The target is a bacterial cupin domain-containing protein.

Target sequence: MKGGWFIGDFAPAAMRCAGAEVAVKHVRAGTHEPLHEHRLATEATVVVAGRIRIGGEEWRTGDIIVVLPHTKTDFTAITDAVLVVVKTPSVIGDKYAVALAPDQVGLG

Starting minibinder: QESEIEEYIRLVIRYLARLLEALEEFEEAAKDPDKDTLGMYKARRVRIFFDEDEEVDEERLRLSVSQIVDLRIGLSELEERLEEQKKEQ

Computed backbone of the complex, before any changes:
Amino acid sequence: MKGGWFIGDFAPAAMRCAGAEVAVKHVRAGTHEPLHEHRLATEATVVVAGRIRIGGEEWRTGDIIVVLPHTKTDFTAITDAVLVVVKTPSVIGDKYAVALAPDQVGLG
Amino acid sequence: QESEIEEYIRLVIRYLARLLEALEEFEEAAKDPDKDTLGMYKARRVRIFFDEDEEVDEERLRLSVSQIVDLRIGLSELEERLEEQKKEQ
């Protein structure tokens, strides 16, 4: 499964839930998300397998990274990795790129 | 696939329990004046990020604890929903 979001306040979902959204993500080594922030949601990432980089630091299996609203973070997969990602609450369009081209502002 | 979704649900339940435990530990540390809650933010395998240039005073730290409590409450509700889904099988 790619993209990985299967619980949350959206359709289709295996379980509809307004209070949280959940993904299991399989990412390839070298996958990169540029600097971004959420304005409403708190995001927790659990590294199930592999190594990743967030905030200039490497994280590995068993590590948990919590990013509060309005905190700017990026993401890079160092190896192939498996992540459990949870955001509370589940809000469509809450991801904002930092220092972006205008057409990406406000897209979810 | 329904079997893939069931595997993902089991994975989530396992790691959600671990995440809830870690959040509770942080919340308890924040209540204890003898514990270094800011050091816990910076040194743990559970990291709560602030912006690199953000000054973290006591008021900002208190806000972050409130945000963590909200996260834990939302995750506890999710855990209950997932357990109820298992019972309906």

All structures and outcomes described here are computed, and none comes from a measurement.

With the starting design as the reference, the best binder so far, what does the substitution L71->G do in its second helix?

Prediction: The mutant ranks far lower. L71 rests against target T42 and T88, whereas with glycine the binder cannot be placed reliably. Glycine removes a hydrophobic side chain and tends to loosen helices, and either effect could be responsible.

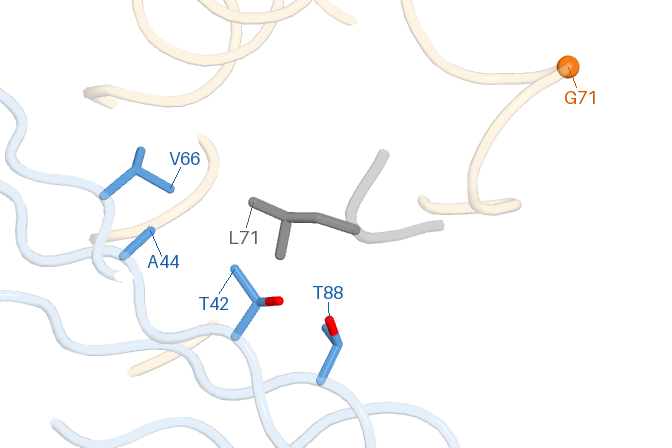
L71->G laid onto the earlier pose near target T42, A44, V66 and T88, with the old side chain gray, the new residue orange and the target's residues blue. Dashes in these pictures mark polar contacts in a single prediction; a bond that most other predictions lack is treated as absent in the text.

What about glycine in a binder loop, R45->G?

Prediction: This is computed to be favorable, and the mutant becomes the reference. R45 forms a salt bridge with target D63 and a backbone hydrogen bond with target I64, but lies near the target's positive R60. Glycine only grazes D63 and I64. Elsewhere, binder S64 gains a hydrogen bond to target T42, and the first helix trades some contacts. Relief of charge repulsion or a freer backbone may outweigh the lost bonds.

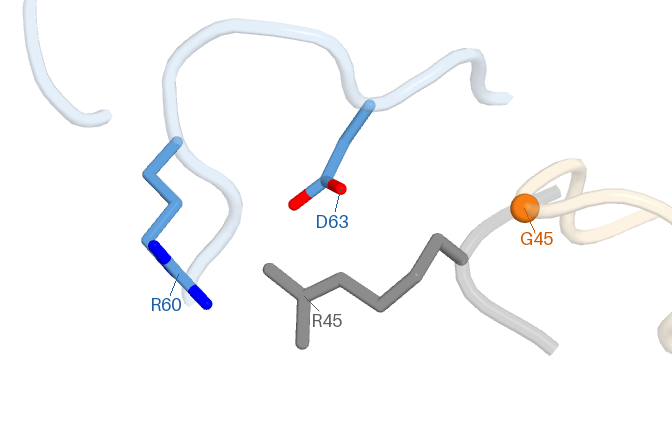
R45->G beside target R60 and D63.

How does the binder fare with R18->Y in the first helix and R47->I in the second strand?

Prediction: It is predicted to bind worse. R18 hydrogen-bonds to the backbone of target G62 and leans on I64; tyrosine loses the bond and hardly reaches I64. Isoleucine at 47 gives up a salt bridge to target E57 but keeps the contact with W59 and the backbone pairing. Either loss could matter.

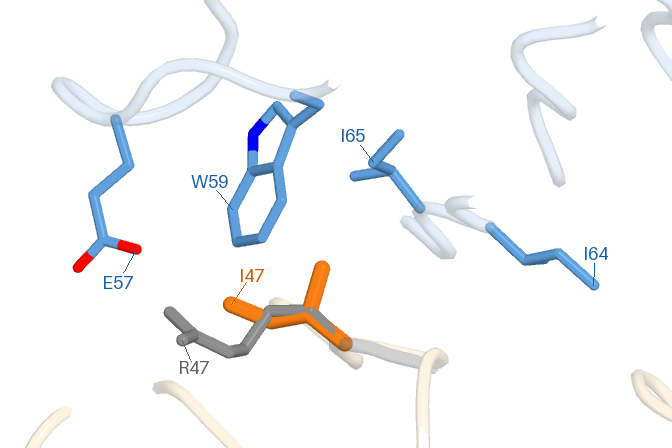
R47->I with target E57, W59, I64 and I65.

Does V46->T, a swap between similar shapes in that strand, make a difference?

Prediction: The substitution is predicted to impair binding. Both side chains lie against target I64, so the contacts alone do not explain it. Threonine replaces a methyl group with a hydroxyl, which may be costly to shield from water beside a hydrophobic partner.

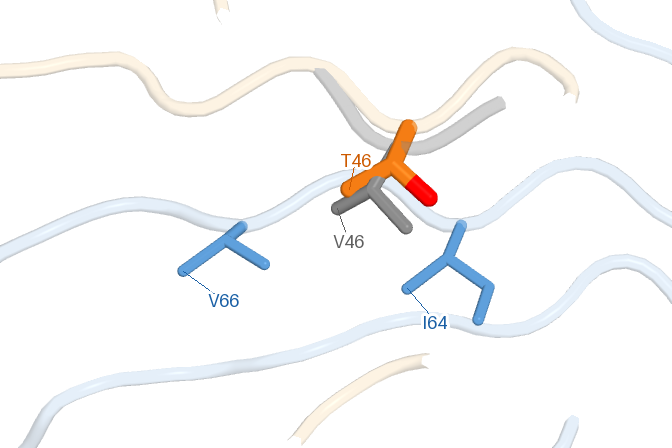
V46->T next to target I64 and V66.

What happens when Y8->D puts an acid in the first helix?

Prediction: It is predicted to be tolerated, and the reference stays. Aspartate meets target F6 and V24, as tyrosine does. Binder I5 loses target F6, while binder L11, V12 and L19 gain contacts, perhaps compensating. The aromatic ring appears dispensable here.

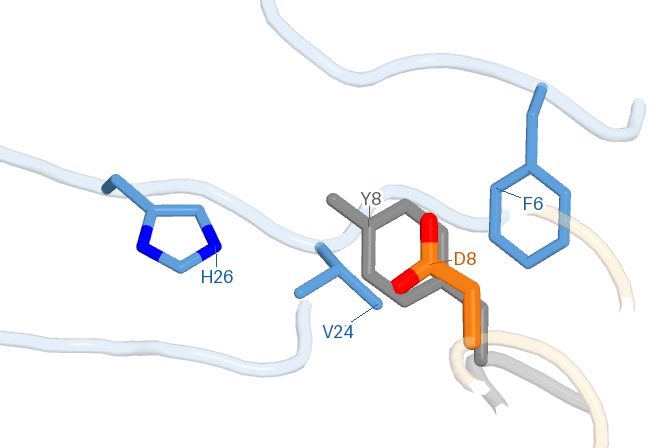
Y8->D with target F6, V24 and H26.

How do L11->F and R18->K act together on the same helix?

Prediction: The pair ranks lower. L11 touches target V48 and V84, but phenylalanine keeps only V48. Lysine retains the positive charge and the contact with target I64, yet loses the hydrogen bond to G62. That bond is missing in both mutants at 18, which suggests a role for arginine's branched tip, though neither isolates it.

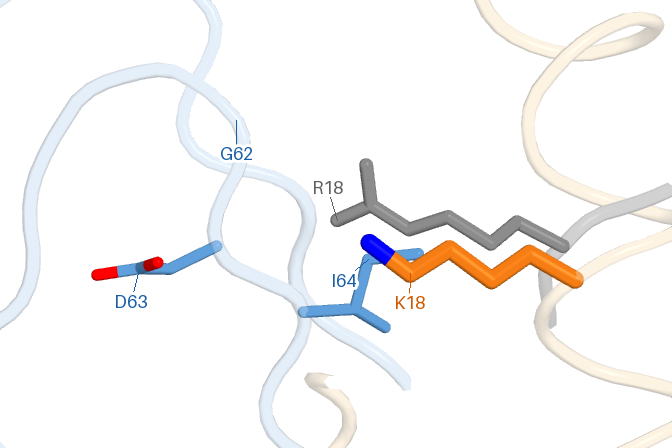
R18->K near target G62, D63 and I64.

Farther along that helix, what is the effect of F26->E?

Prediction: It is computed to be unfavorable. F26 sits against target L68, while glutamate finds no lasting partner. A charged group is a poor match for leucine, and a new contact between binder V12 and target F6 apparently does not repay the loss.

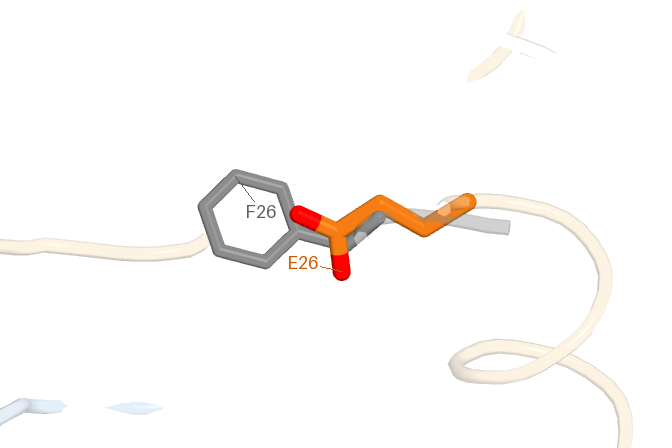
F26->E, with the old binder laid onto the new pose.

Suppose L19->Y in the first helix is combined with G45->H in the loop: what follows?

Prediction: The combination is predicted to be damaging. Tyrosine keeps leucine's contact with target A44 and adds V66, and histidine restores the backbone bond to target I64. However, binder I5 leaves target F6, and binder S64 loses its bond to target T42. The larger residues may disturb the fit elsewhere, though their shares cannot be separated.

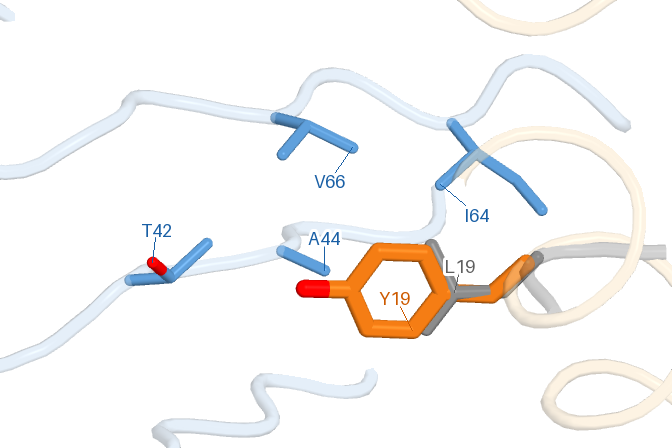
L19->Y among target T42, A44, I64 and V66.

What does L75->K do in the second helix?

Prediction: This mutant is predicted to bind far worse. L75 contacts target I7, and with lysine no dependable binding arrangement emerges. A likely reason is the cost of bringing a charge against a hydrophobic patch.

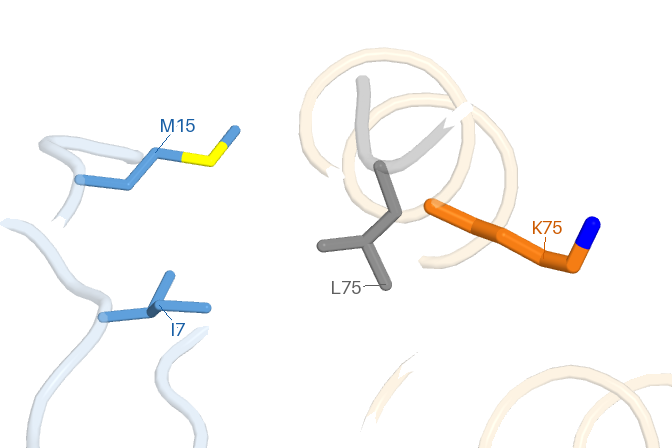
L75->K with target I7 and M15.

How does the binder respond to Y15->F and L71->D, one in each helix?

Prediction: It ranks much lower. Phenylalanine keeps tyrosine's contact with target V46 and adds V84. L71 lies on target A20 and V22 in this reference, but aspartate merely brushes T88. The binder shifts, and its I48 and F50 lose target V66 and L68, respectively. Given the glycine result, position 71 is the likelier cause, although this pair cannot prove it.

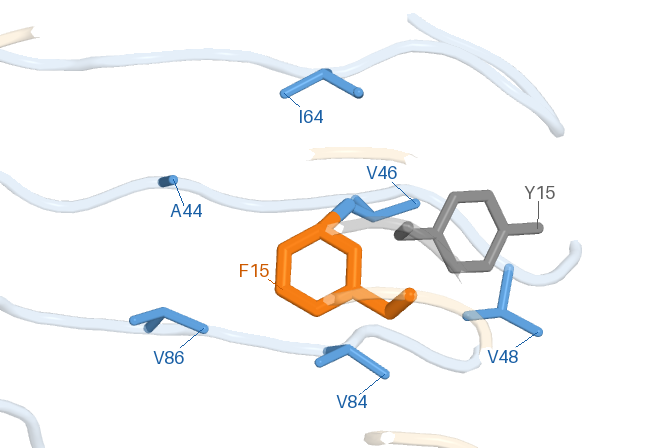
Y15->F among target residues including V46, V48 and V84.

What comes of two glutamates, L19->E in the first helix and Q67->E in the second?

Prediction: Together they are predicted to impair binding. Residue 19 moves from target A44 to I64, and residue 67 leaves target G19, T88 and P89 for L68. The binder repositions, and its L11, F26 and F49 lose contacts while others form. Charges may be hard to accommodate on this largely nonpolar surface.

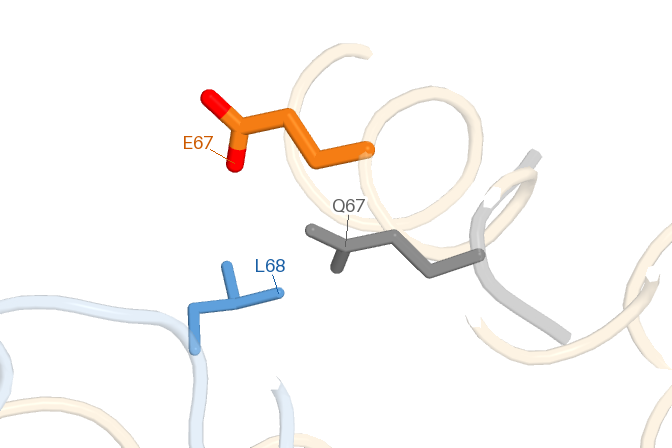
Q67->E near target L68, with the old binder laid onto the new pose.

And two threonines, R47->T in the strand and S64->T in the second helix?

Prediction: The mutant ranks about level with the reference and is not carried forward. T47 loses the salt bridge to target E57 but preserves the W59 contact and the backbone bonds to target I64 and V66. T64 touches target T42 without serine's hydrogen bonds to T42 and T88. Both changes could be minor, or they could offset each other.

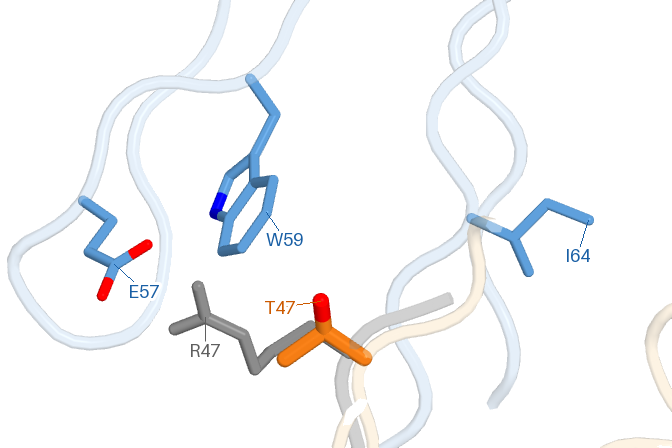
R47->T beside target E57, W59 and I64.

Where does R47->V together with Q67->N leave the binder?

Prediction: These substitutions are predicted to be tolerated, leaving the reference unchanged. Valine drops the salt bridge, keeps the backbone pairing and lies against target W59 and I65. Asparagine loses target P89 but hydrogen-bonds to T88 and the backbone of G19. Its new bonds may make up for those that binder S64 loses to target T42 and T88.

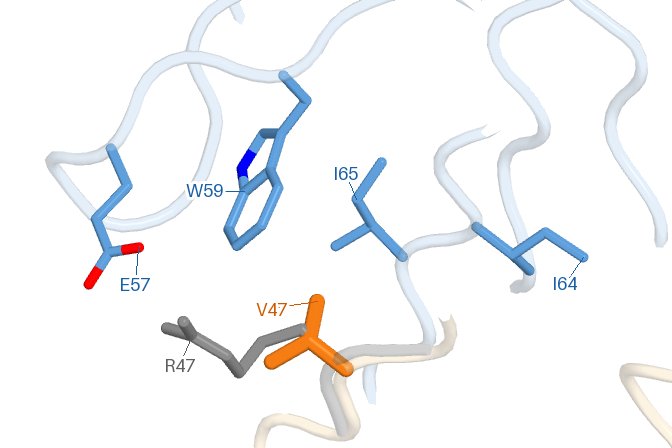
R47->V with target E57, W59, I64 and I65.

What if that glutamine alone changes, through Q67->F?

Prediction: The result is computed to be unfavorable. The ring keeps glutamine's contacts with target G19 and P89 but not T88, and binder S64 loses its hydrogen bonds. Unlike asparagine, phenylalanine has no polar group to offer in exchange, which may account for the difference.

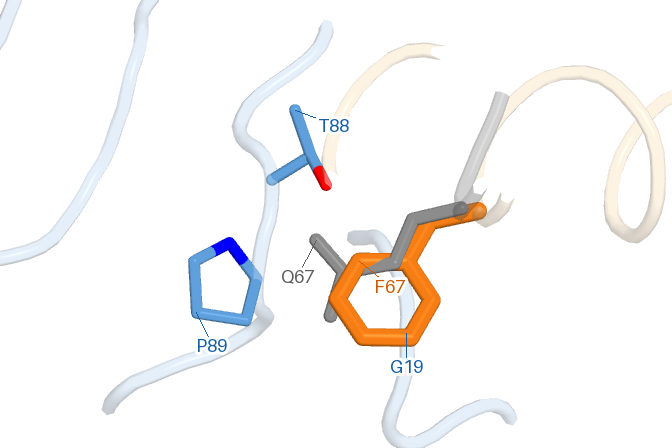
Q67->F near target G19, T88 and P89.

How does Q67->L fare alongside L11->A?

Prediction: This mutant ranks lower. Leucine at 67 preserves the contacts with target G19, T88 and P89. Alanine at 11 loses target V48 and V84, and binder I5 slips off target F6. The shortened side chain at 11 is a plausible cause, but a cost at 67 cannot be excluded.

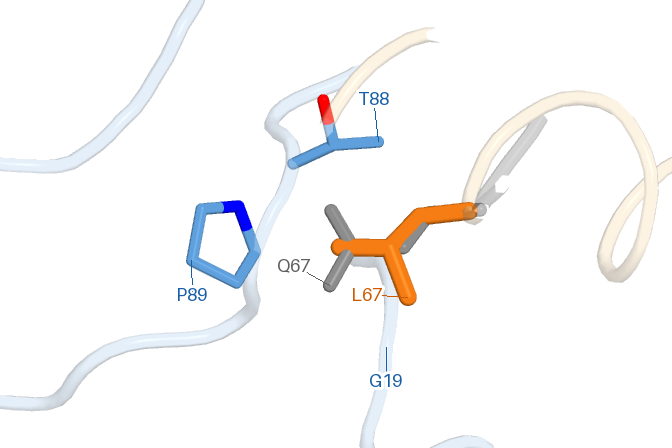
Q67->L with target G19, T88 and P89.

Does trimming one carbon from the first helix, I9->V, matter?

Prediction: It is predicted to be advantageous, and V9 joins G45 in the new reference. Isoleucine and valine both only skim target F6, so the contacts do not explain the gain.

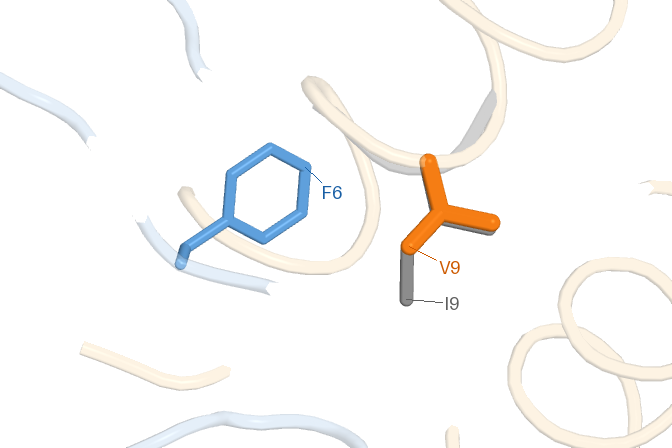
I9->V beside target F6.

What happens when L19->I is paired with R47->T?

Prediction: The pair is predicted to improve binding, and both substitutions pass into the reference. Isoleucine keeps target A44 and adds I64. Threonine holds the same W59 contact and backbone bonds as R47, which already lacks its salt bridge in the preceding reference. Closer hydrophobic packing at 19 and threonine's liking for strands may each contribute, but neither is tested alone.

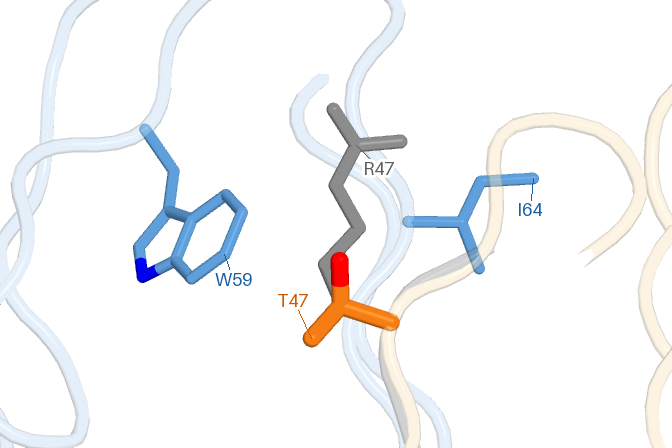
R47->T next to target W59 and I64.

With T47 in place, what does S64->T do by itself?

Prediction: The mutant is predicted to bind worse. Serine's hydrogen bonds to target T42 and T88 again give way to a simple contact with T42. The added methyl group may turn the hydroxyl away from its partners. In the earlier pairing, R47->T or the different background may have masked this cost.

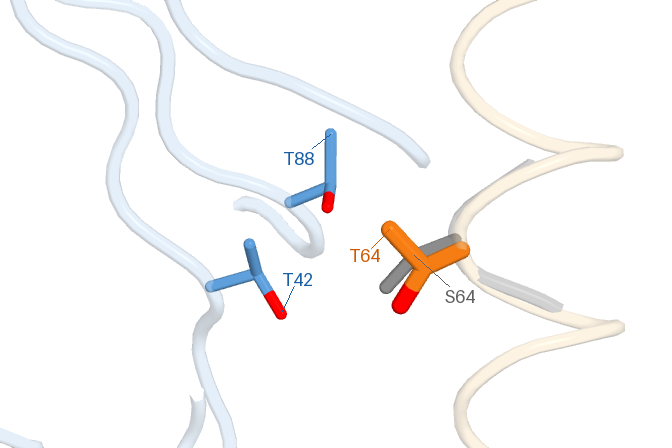
S64->T with target T42 and T88.

How does an aromatic ring suit the second helix, with L75->F?

Prediction: It is predicted to be severely damaging. Phenylalanine keeps target I7 and adds M15 and V22, but on the first helix, binder I5 loses target F6, and binder L11 and V12 lose target V84. The ring may wedge that helix away, so that added local contact comes at the expense of the overall fit.

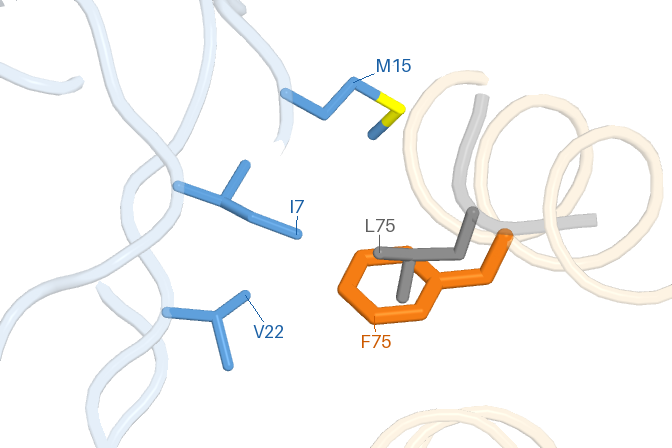
L75->F among target I7, M15 and V22.

The best design overall carries I9->V, L19->I, R45->G and R47->T. It ranks far higher than the start, and its interface is predicted with confidence.

Final sequence: QESEIEEYVRLVIRYLARILEALEEFEEAAKDPDKDTLGMYKARGVTIFFDEDEEVDEERLRLSVSQIVDLRIGLSELEERLEEQKKEQ

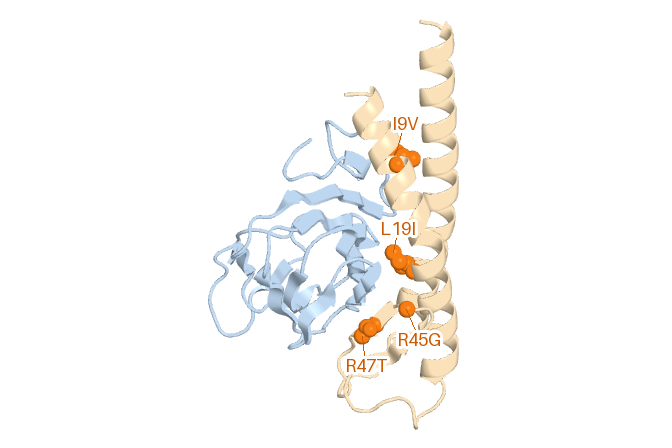
The whole final complex, with the target pale blue, the binder pale orange and the side chains that differ from the start as orange spheres.

What, then, does this target want from a binder? The predictions favor a strand that pairs with the backbone of target I64, V66 and L68, with nonpolar V46 and the ring of F49 on the binder's side. Position 47 needs no salt bridge and accepts threonine or valine in the combinations tried. In the adjoining loop, glycine at 45 is preferred to an arginine near target R60.

They also favor hydrophobic side chains of fitting size on both helices: L11 against target V48 and V84, I19 against target A44 and I64, F26 against target L68, and especially L71 against target A20 and V22 and L75 against target I7. Valine is preferred at 9, while position 8 tolerates aspartate. The favored polar residues are R18, bonded to the backbone of target G62, S64, bonded to target T42 and T88, and an amide at 67.

The predictions argue against glycine at 71, lysine or phenylalanine at 75, glutamate at 26, threonine at 46 or 64 and phenylalanine at 67. With less certainty, because they appear only in paired substitutions, acids at 19 or 71 and replacements for L11 or R18 are also best avoided.